Side-chain variants of a minibinder against RimP

The target was ribosome maturation factor RimP from Bacteroidota.

Target sequence: MIDKNKIEQIINEYITERDMFLVSLKVSTANRITVLADTMKGITIDECAELHRFLEKQLDRNIEDFELQVSSPGLDSPFRVIQQYYRNEGNMIELTDINGEKFAGKLKNVSDGGFELETVIKNRDKTSPVEELSFNYDQVKTAKTVLTINKQ

Starting binder sequence: SEELEEEILRELDSRFRHIVSFFDNMGPRATSPQSFANFFLISVVRYVEENGLDINSPEVRRALRKLLDSAEDYLEDEDLREFVRELRRYLFGE

Predicted complex (target, then binder):
């Protein structure tokens, strides 16, 4: 059984001086290691390949065999770490709060304590076309990016 | 313009083939269909931002469709072909 804490320590040493952050680390009982990582500009496949090669060199298959995946977070994946909020500042996101209420809008003013969401409101009154809402992270059930592509 | 669309196609196709090459070298254990689609879309977003383009413009969308049509013709690996189909669904709803 490969020790998850050892892998996490190795990853943390790798990313310390890089523009990279760990999003998720999972280690199954079958030694399937899944690493999700990202950068502020958006992780490239070359950056994932470099981390993959580094981890392969740190782990000895003669001791225990393993399967290793290093990937970016999925297109429809909820945010898991605060860095994903900072990375997506200025982008459109979808948010479900802890009460189950759903919001969509532009992510603004990201901080360690929370953020603001600039919503688009369909409004026949010309005086209130946009609304700004404030959130603490403990008010958020899920948040994720929106990729808006016209499907005509 | 037709010249702009051709330039976009050339640039995005190069990035697409780089990702395909990564999958060929690492095999299916190293990444997933969602990761394949995500890496390519990140590349597209970066390209359009760097060049002051809009991902929803006719030139970008025509280039993307031509790219995916071409990929279906030359890709032989069924997993890679499935990745192209997933990407087509994300981009065009097909």
């Amino acid at each position: 059984m490969i020790d998850k804490n050892k892998i996490e320590q190795i990853i943390n040493e790798y990313i310390t001086e890089r523009d990279m952050f760990l999003v998720s680390l999972k280690v199954s009982t079958a030694n399937r290691i899944t690493v999700l990582a990202d950068t502020m500009k958006g992780i490239t496949i070359d950056e994932c390949a470099e981390l993959h090669r580094f981890l392969e060199k740190q782990l000895d298959r003669n001791i225990e065999d393993f399967e290793l995946q290093v990937s970016s977070p999925g297109l429809d994946s909820p945010f898991r770490v605060i860095q994903q909020y900072y990375r997506n500042e200025g982008n459109m996101i979808e948010l479900t709060d802890i009460n189950g209420e759903k919001f969509a809008g532009k992510l603004k003013n990201v901080s360690d304590g929370g953020f603001e969401l600039e919503t688009v409101i369909k409004n026949r009154d010309k005086t209130s076309p946009v609304e700004e809402l404030s959130f603490n992270y403990d008010q958020v059930k899920t948040a994720k990016t929106v990729l808006t592509i016209n499907k005509q | 313009s037709e010249e702009l669309e051709e330039e976009i196609l050339r640039e995005l196709d190069s990035r697409f083939r780089h990702i395909v090459s990564f999958f060929d070298n690492m095999g299916p254990r190293a990444t997933s269909p969602q990761s394949f689609a995500n890496f390519f879309l990140i590349s597209v977003v970066r390209y359009v931002e760097e060049n002051g383009l809009d991902i929803n413009s006719p030139e970008v969308r025509r280039a993307l469709r031509k790219l995916l049509d071409s990929a279906e013709d030359y890709l032989e690996d069924e997993d890679l072909r499935e990745f192209v189909r997933e990407l087509r669904r994300y981009l065009f709803g097909e």

All structures and changes in binding described here were predicted computationally, and none was measured experimentally.

The first mutant, T31F, was expected to enhance affinity over the starting design. In a binder loop, T31 had only grazed target Q69 and S71, whereas the phenylalanine lay against target I45, C48, A49 and V70. The ring probably covered a nonpolar patch that the small, polar threonine had left exposed. This mutant became the parent, the best design so far and the basis for further swaps.

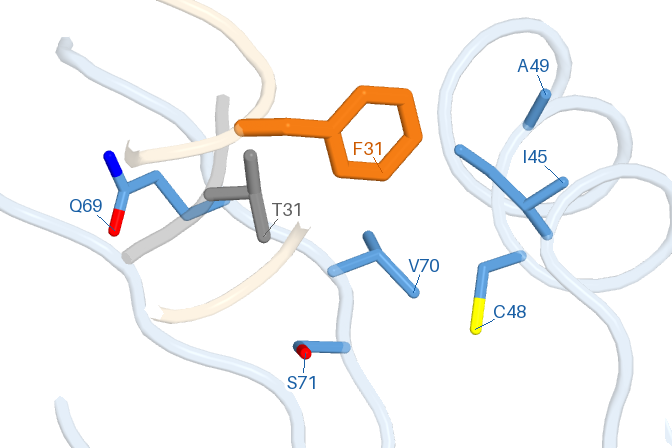
T31F near target I45, C48, A49 and V70, with the old side chain in gray, the new one in orange and target residues in blue. Throughout, dashed lines are the polar contacts of just the one model drawn; the text counts only contacts that most of the models share.

I19G, in the binder's first helix, was expected to reduce affinity sharply. The isoleucine had rested against target I45, which glycine hardly reached. Removing the side chain presumably uncovered part of the same nonpolar patch, and glycine may also have destabilized the helix. The parent was kept.

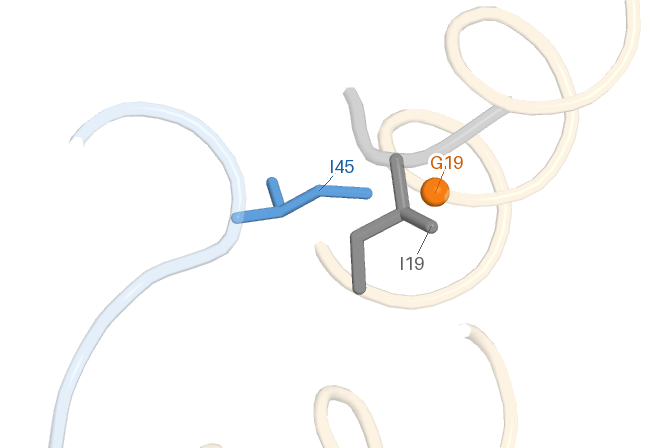
I19G beside target I45.

For F31W+R61H, the prediction was reduced affinity, and neither swap was retained. The tryptophan still met target I45 and A49 and formed a hydrogen bond to the backbone of V70, but lost the contact with C48. In the binder's third helix, H61 settled against target I149, which the arginine had only brushed. A poorer fit of the larger ring was plausible, although the effects of the two swaps could not be separated.

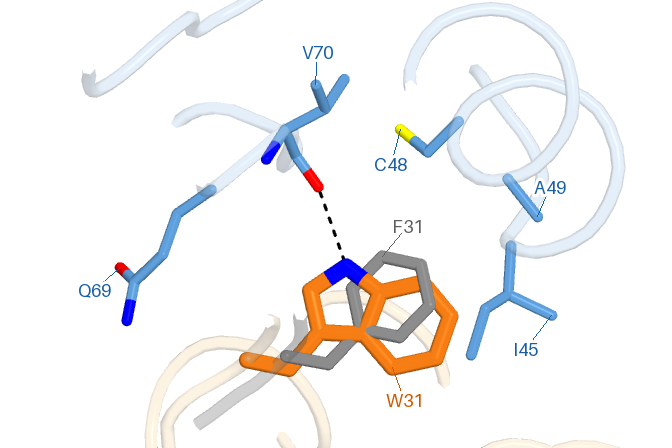
F31W among target I45, C48, A49, Q69 and V70.

The loop swap A30F left predicted affinity essentially unchanged. Phenylalanine preserved the alanine's contact with target H52 and extended to A49, but binder M26 lost its own contact with H52. The ring may have largely taken over surface that a neighbor already covered. A30 stayed in the parent.

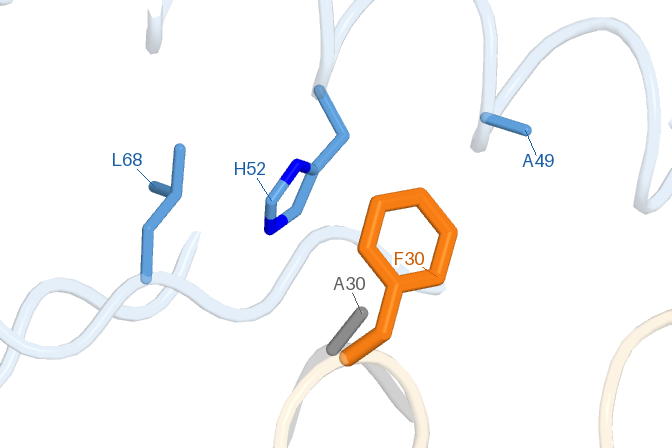
A30F with target A49, H52 and L68.

F31M was expected to reduce affinity. Of the target residues engaged by the parent's ring, methionine retained I45 but gave up C48, A49 and V70. A flexible nonpolar chain was apparently a poor substitute for a broad, flat ring, and the swap was discarded.

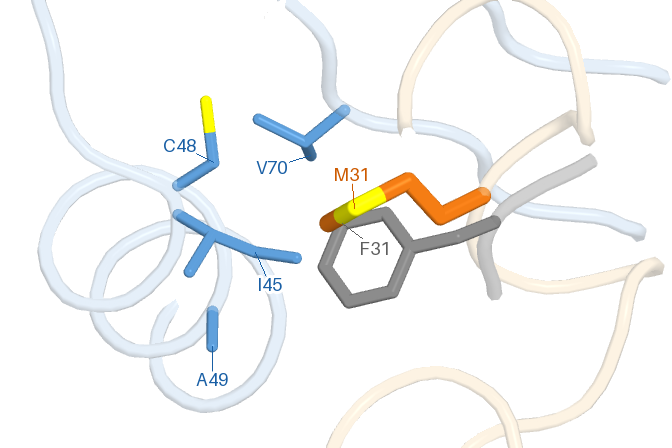
F31M near target I45, C48, A49 and V70.

A reduction in affinity was also predicted for F31I. The branched side chain likewise held only target I45, and a new backbone hydrogen bond between binder A30 and target V70 did not appear to compensate. The parent kept F31, whose advantage seemed to depend on shape as well as hydrophobicity.

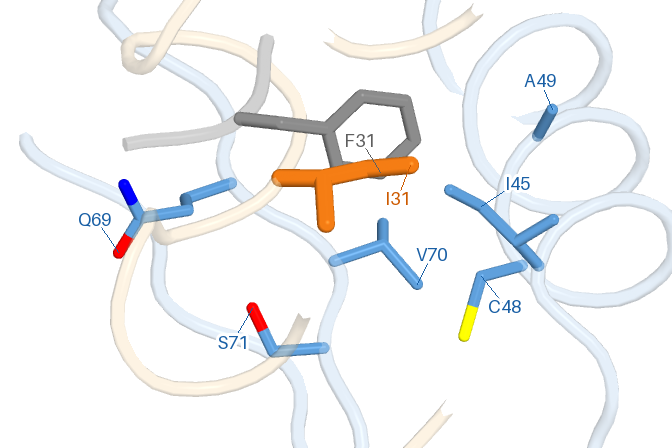
F31I alongside target I45, C48, A49 and V70.

The double mutant R29S+I42V was expected to bind about as well as the parent. Serine removed a positive charge from the binder loop near target R61, and the loop gained hydrogen bonds through its backbone to target Q69, V70 and S71. In the second helix, valine contacted target G42, whereas isoleucine had contacted L75. Lost nonpolar contacts, including that of binder M26 with target A49, may have offset any gain in the loop. Neither swap was carried forward.

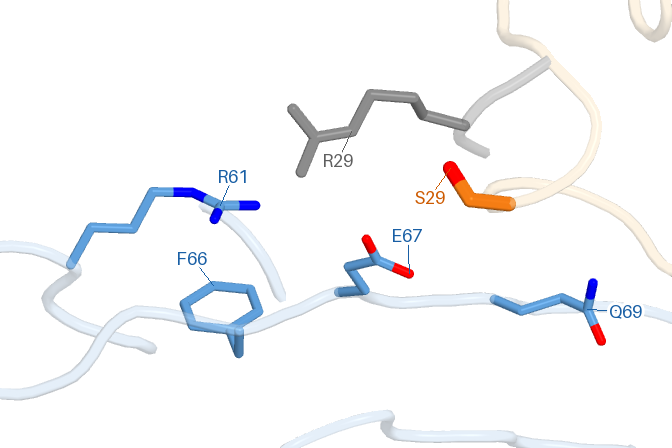
R29S with target R61, F66, E67 and Q69.

I55E, in a later binder loop, lowered predicted affinity. Glutamate remained against target I149 and added a hydrogen bond to T148, but binder N56 and Y90 both lost contact with I149. A charged group probably suited the surroundings of this nonpolar target residue less well than isoleucine, which was retained.

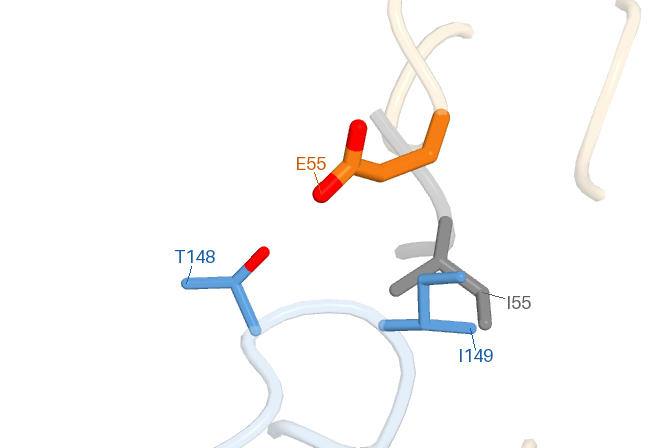
I55E beside target T148 and I149.

In the binder's second helix, F39W was expected to reduce affinity. Tryptophan kept the phenylalanine's contacts with target T44, I45, C48 and S71, reached I43 and S72, and formed a hydrogen bond to S71. However, binder S35 lost its hydrogen bond to target S71, and binder M26 and F36 parted from target A49 and I45, respectively. The larger ring seemed to gain contacts at its neighbors' expense, and it was not adopted.

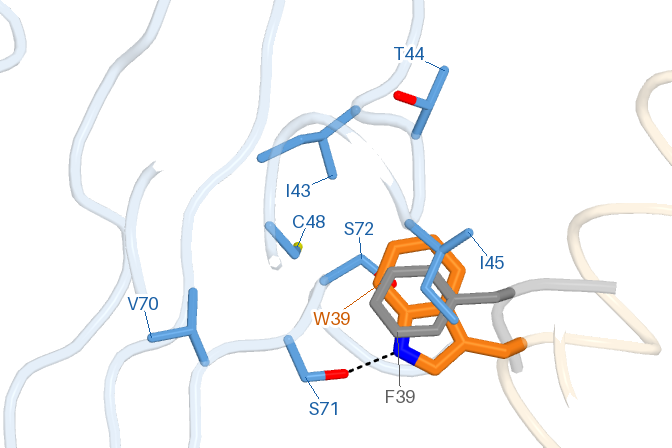
F39W among target I43, T44, I45, C48, S71 and S72.

Predicted affinity fell with L41F, in the same helix. Leucine had only skimmed target L75, while phenylalanine engaged both L75 and I149. Elsewhere, binder V45 lost contact with target L147, and binder N56 lost its hydrogen bond to the backbone of target T148. Other contacts formed as well, so the cause was unclear. The parent remained in place.

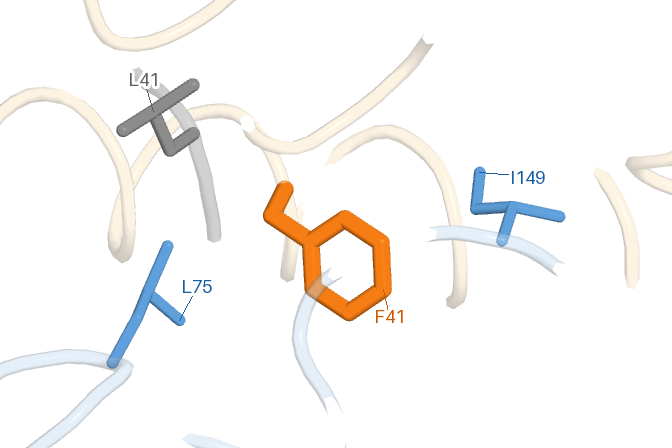
L41F with target L75 and I149.

F39W+R61L was expected to reduce affinity and was set aside. Binder residue 61 remained marginal to the interface as a leucine. Tryptophan again spread toward target I43 and S72, with the same losses at binder M26, S35 and F36. The resemblance to F39W alone suggested crowding around position 39.

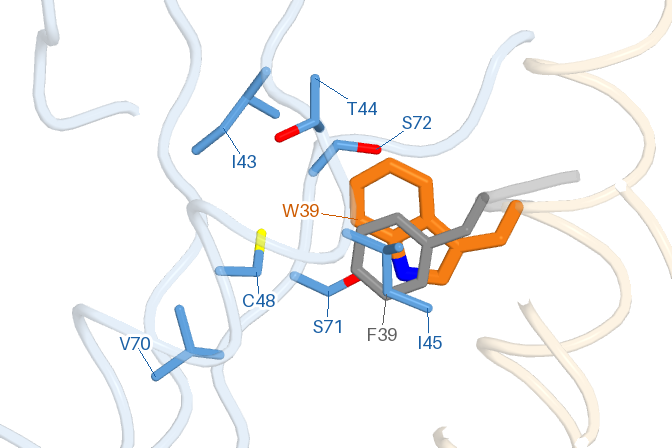
F39W in the F39W+R61L mutant, near target I43, I45, C48, S71 and S72.

R29N+F39L was expected to enhance affinity. Asparagine removed the like-charge pairing with target R61, and the binder backbone at this position formed a hydrogen bond to target Q69. Leucine kept target I45 and C48 while releasing T44 and S71, and binder I42 and R46 gained contacts with the target loop at K41 and G42. The smaller side chain may have let the second helix settle closer, but neither swap was tested alone. This mutant became the parent.

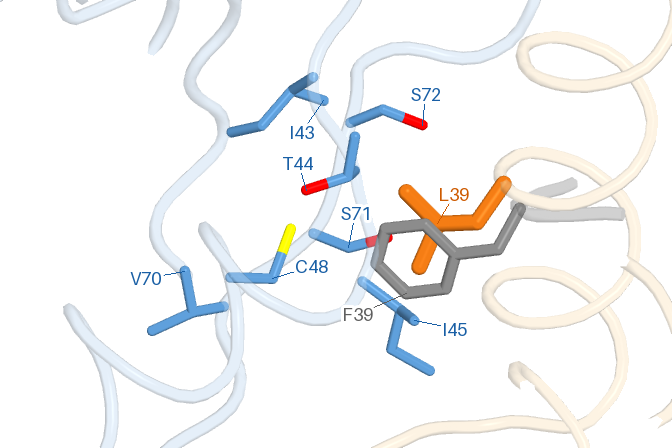
F39L among target T44, I45, C48 and S71.

With N25E+N29R, predicted affinity rose further. In the first helix, N25 had made no consistent contact with the target, whereas glutamate formed a salt bridge with target R53. The second swap restored the original arginine and preserved the backbone hydrogen bond to target Q69. The new charge pair was a plausible source of the gain, though it was not isolated, and asparagine at position 29 was evidently dispensable. Both swaps passed into the new parent.

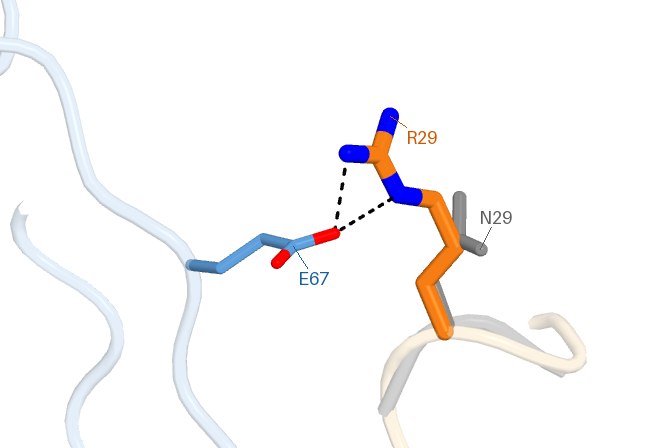
N29R near target E67.

S35L, in the second helix, was expected to reduce affinity greatly. Leucine still touched target S71 but could not reproduce the serine's hydrogen bond to it. Binder R46 also lost its hydrogen bond to the backbone of target K41 and its contact with G42. A bulky nonpolar group at this polar site may have displaced the helix. S35 was kept.

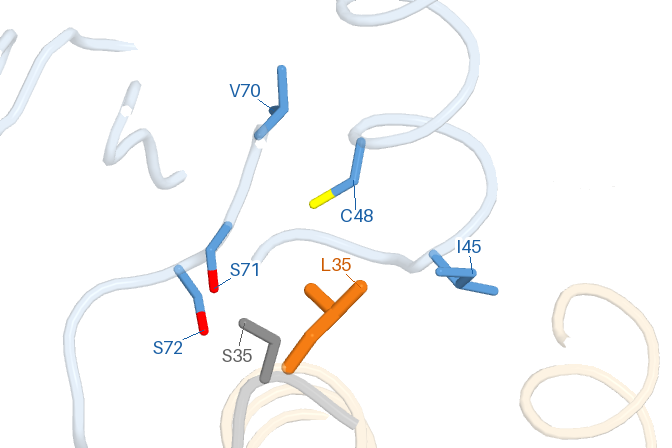
S35L with target I45, C48, V70, S71 and S72.

At the adjacent position, F36L was expected to enhance affinity. Phenylalanine had rested against target I45, which leucine scarcely reached, and the hydrogen bond from binder S35 to target S71 disappeared. These contacts did not explain the gain. They did suggest that the penalty for S35L had involved more than the loss of that bond. F36L was incorporated into the parent.

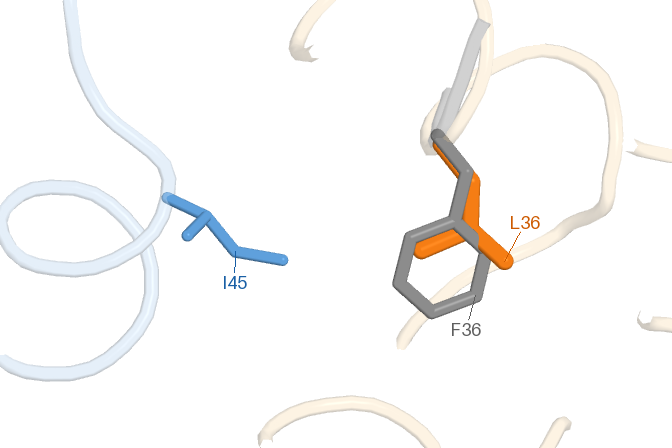
F36L beside target I45.

No appreciable change in affinity was predicted for L41W+Y90D. Tryptophan maintained the leucine's contact with target L75 and added I149, while binder I42 lost L75. In the fourth helix, aspartate gave up the tyrosine's contact with target L147 and only brushed I149. Gains and losses may have cancelled, and the parent was retained.

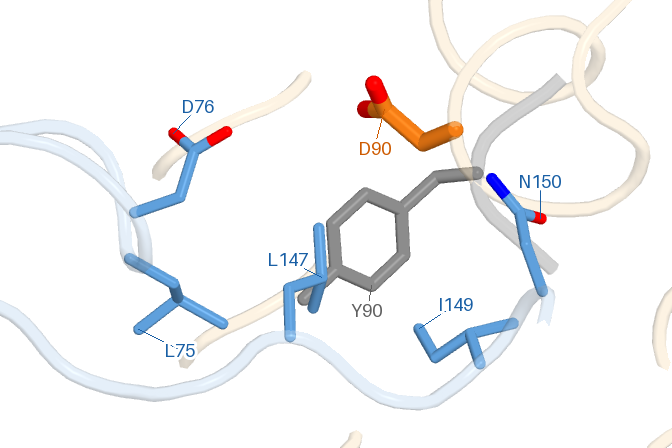
Y90D near target L75, D76, L147, I149 and N150.

The best design overall therefore carried N25E+T31F+F36L+F39L and was expected to bind far more strongly than the starting design.

Final binder sequence: SEELEEEILRELDSRFRHIVSFFDEMGPRAFSPQSLANLFLISVVRYVEENGLDINSPEVRRALRKLLDSAEDYLEDEDLREFVRELRRYLFGE

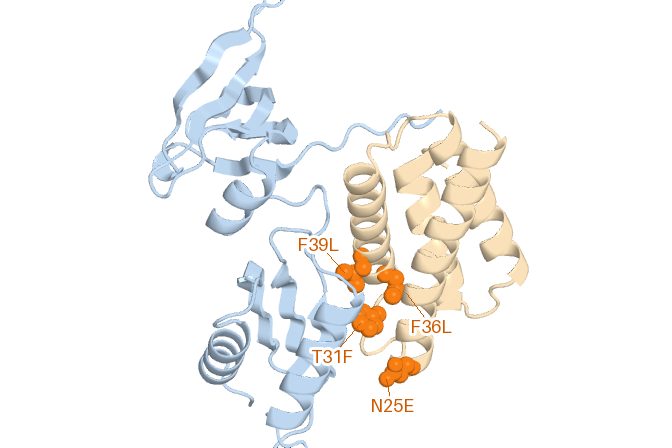
The final complex, with the target in pale blue, the binder in pale orange and side chains that differ from the start as orange spheres.

Taken together, the predictions favored well-fitted nonpolar coverage of target I45, C48 and A49, supplied by binder I19, F22, M26, F31 and L39. Phenylalanine was the best residue tried at position 31, and isoleucine was strongly preferred to glycine at 19. Leucine was favored over phenylalanine at 36 and, as part of a double swap, at 39. A second nonpolar region, comprising target L75, L147 and I149, was met by binder L41, I42, I55 and Y90, and larger rings at position 41 brought no predicted benefit in the mutants tried.

Around these regions, the favored design kept a small serine at position 35 and placed a glutamate at 25 opposite target R53. Polar side chains supplied hydrogen bonds, from binder H18 to target D46, from binder R46 to the target backbone at K41 and G42, and from binder N56 and R61 to the backbone of the target's C-terminal segment. The predictions argued against bulk at binder position 35, tryptophan at 39 and an acidic residue at 55, and more generally against enlarging a side chain when its added contacts came at the cost of its neighbors'.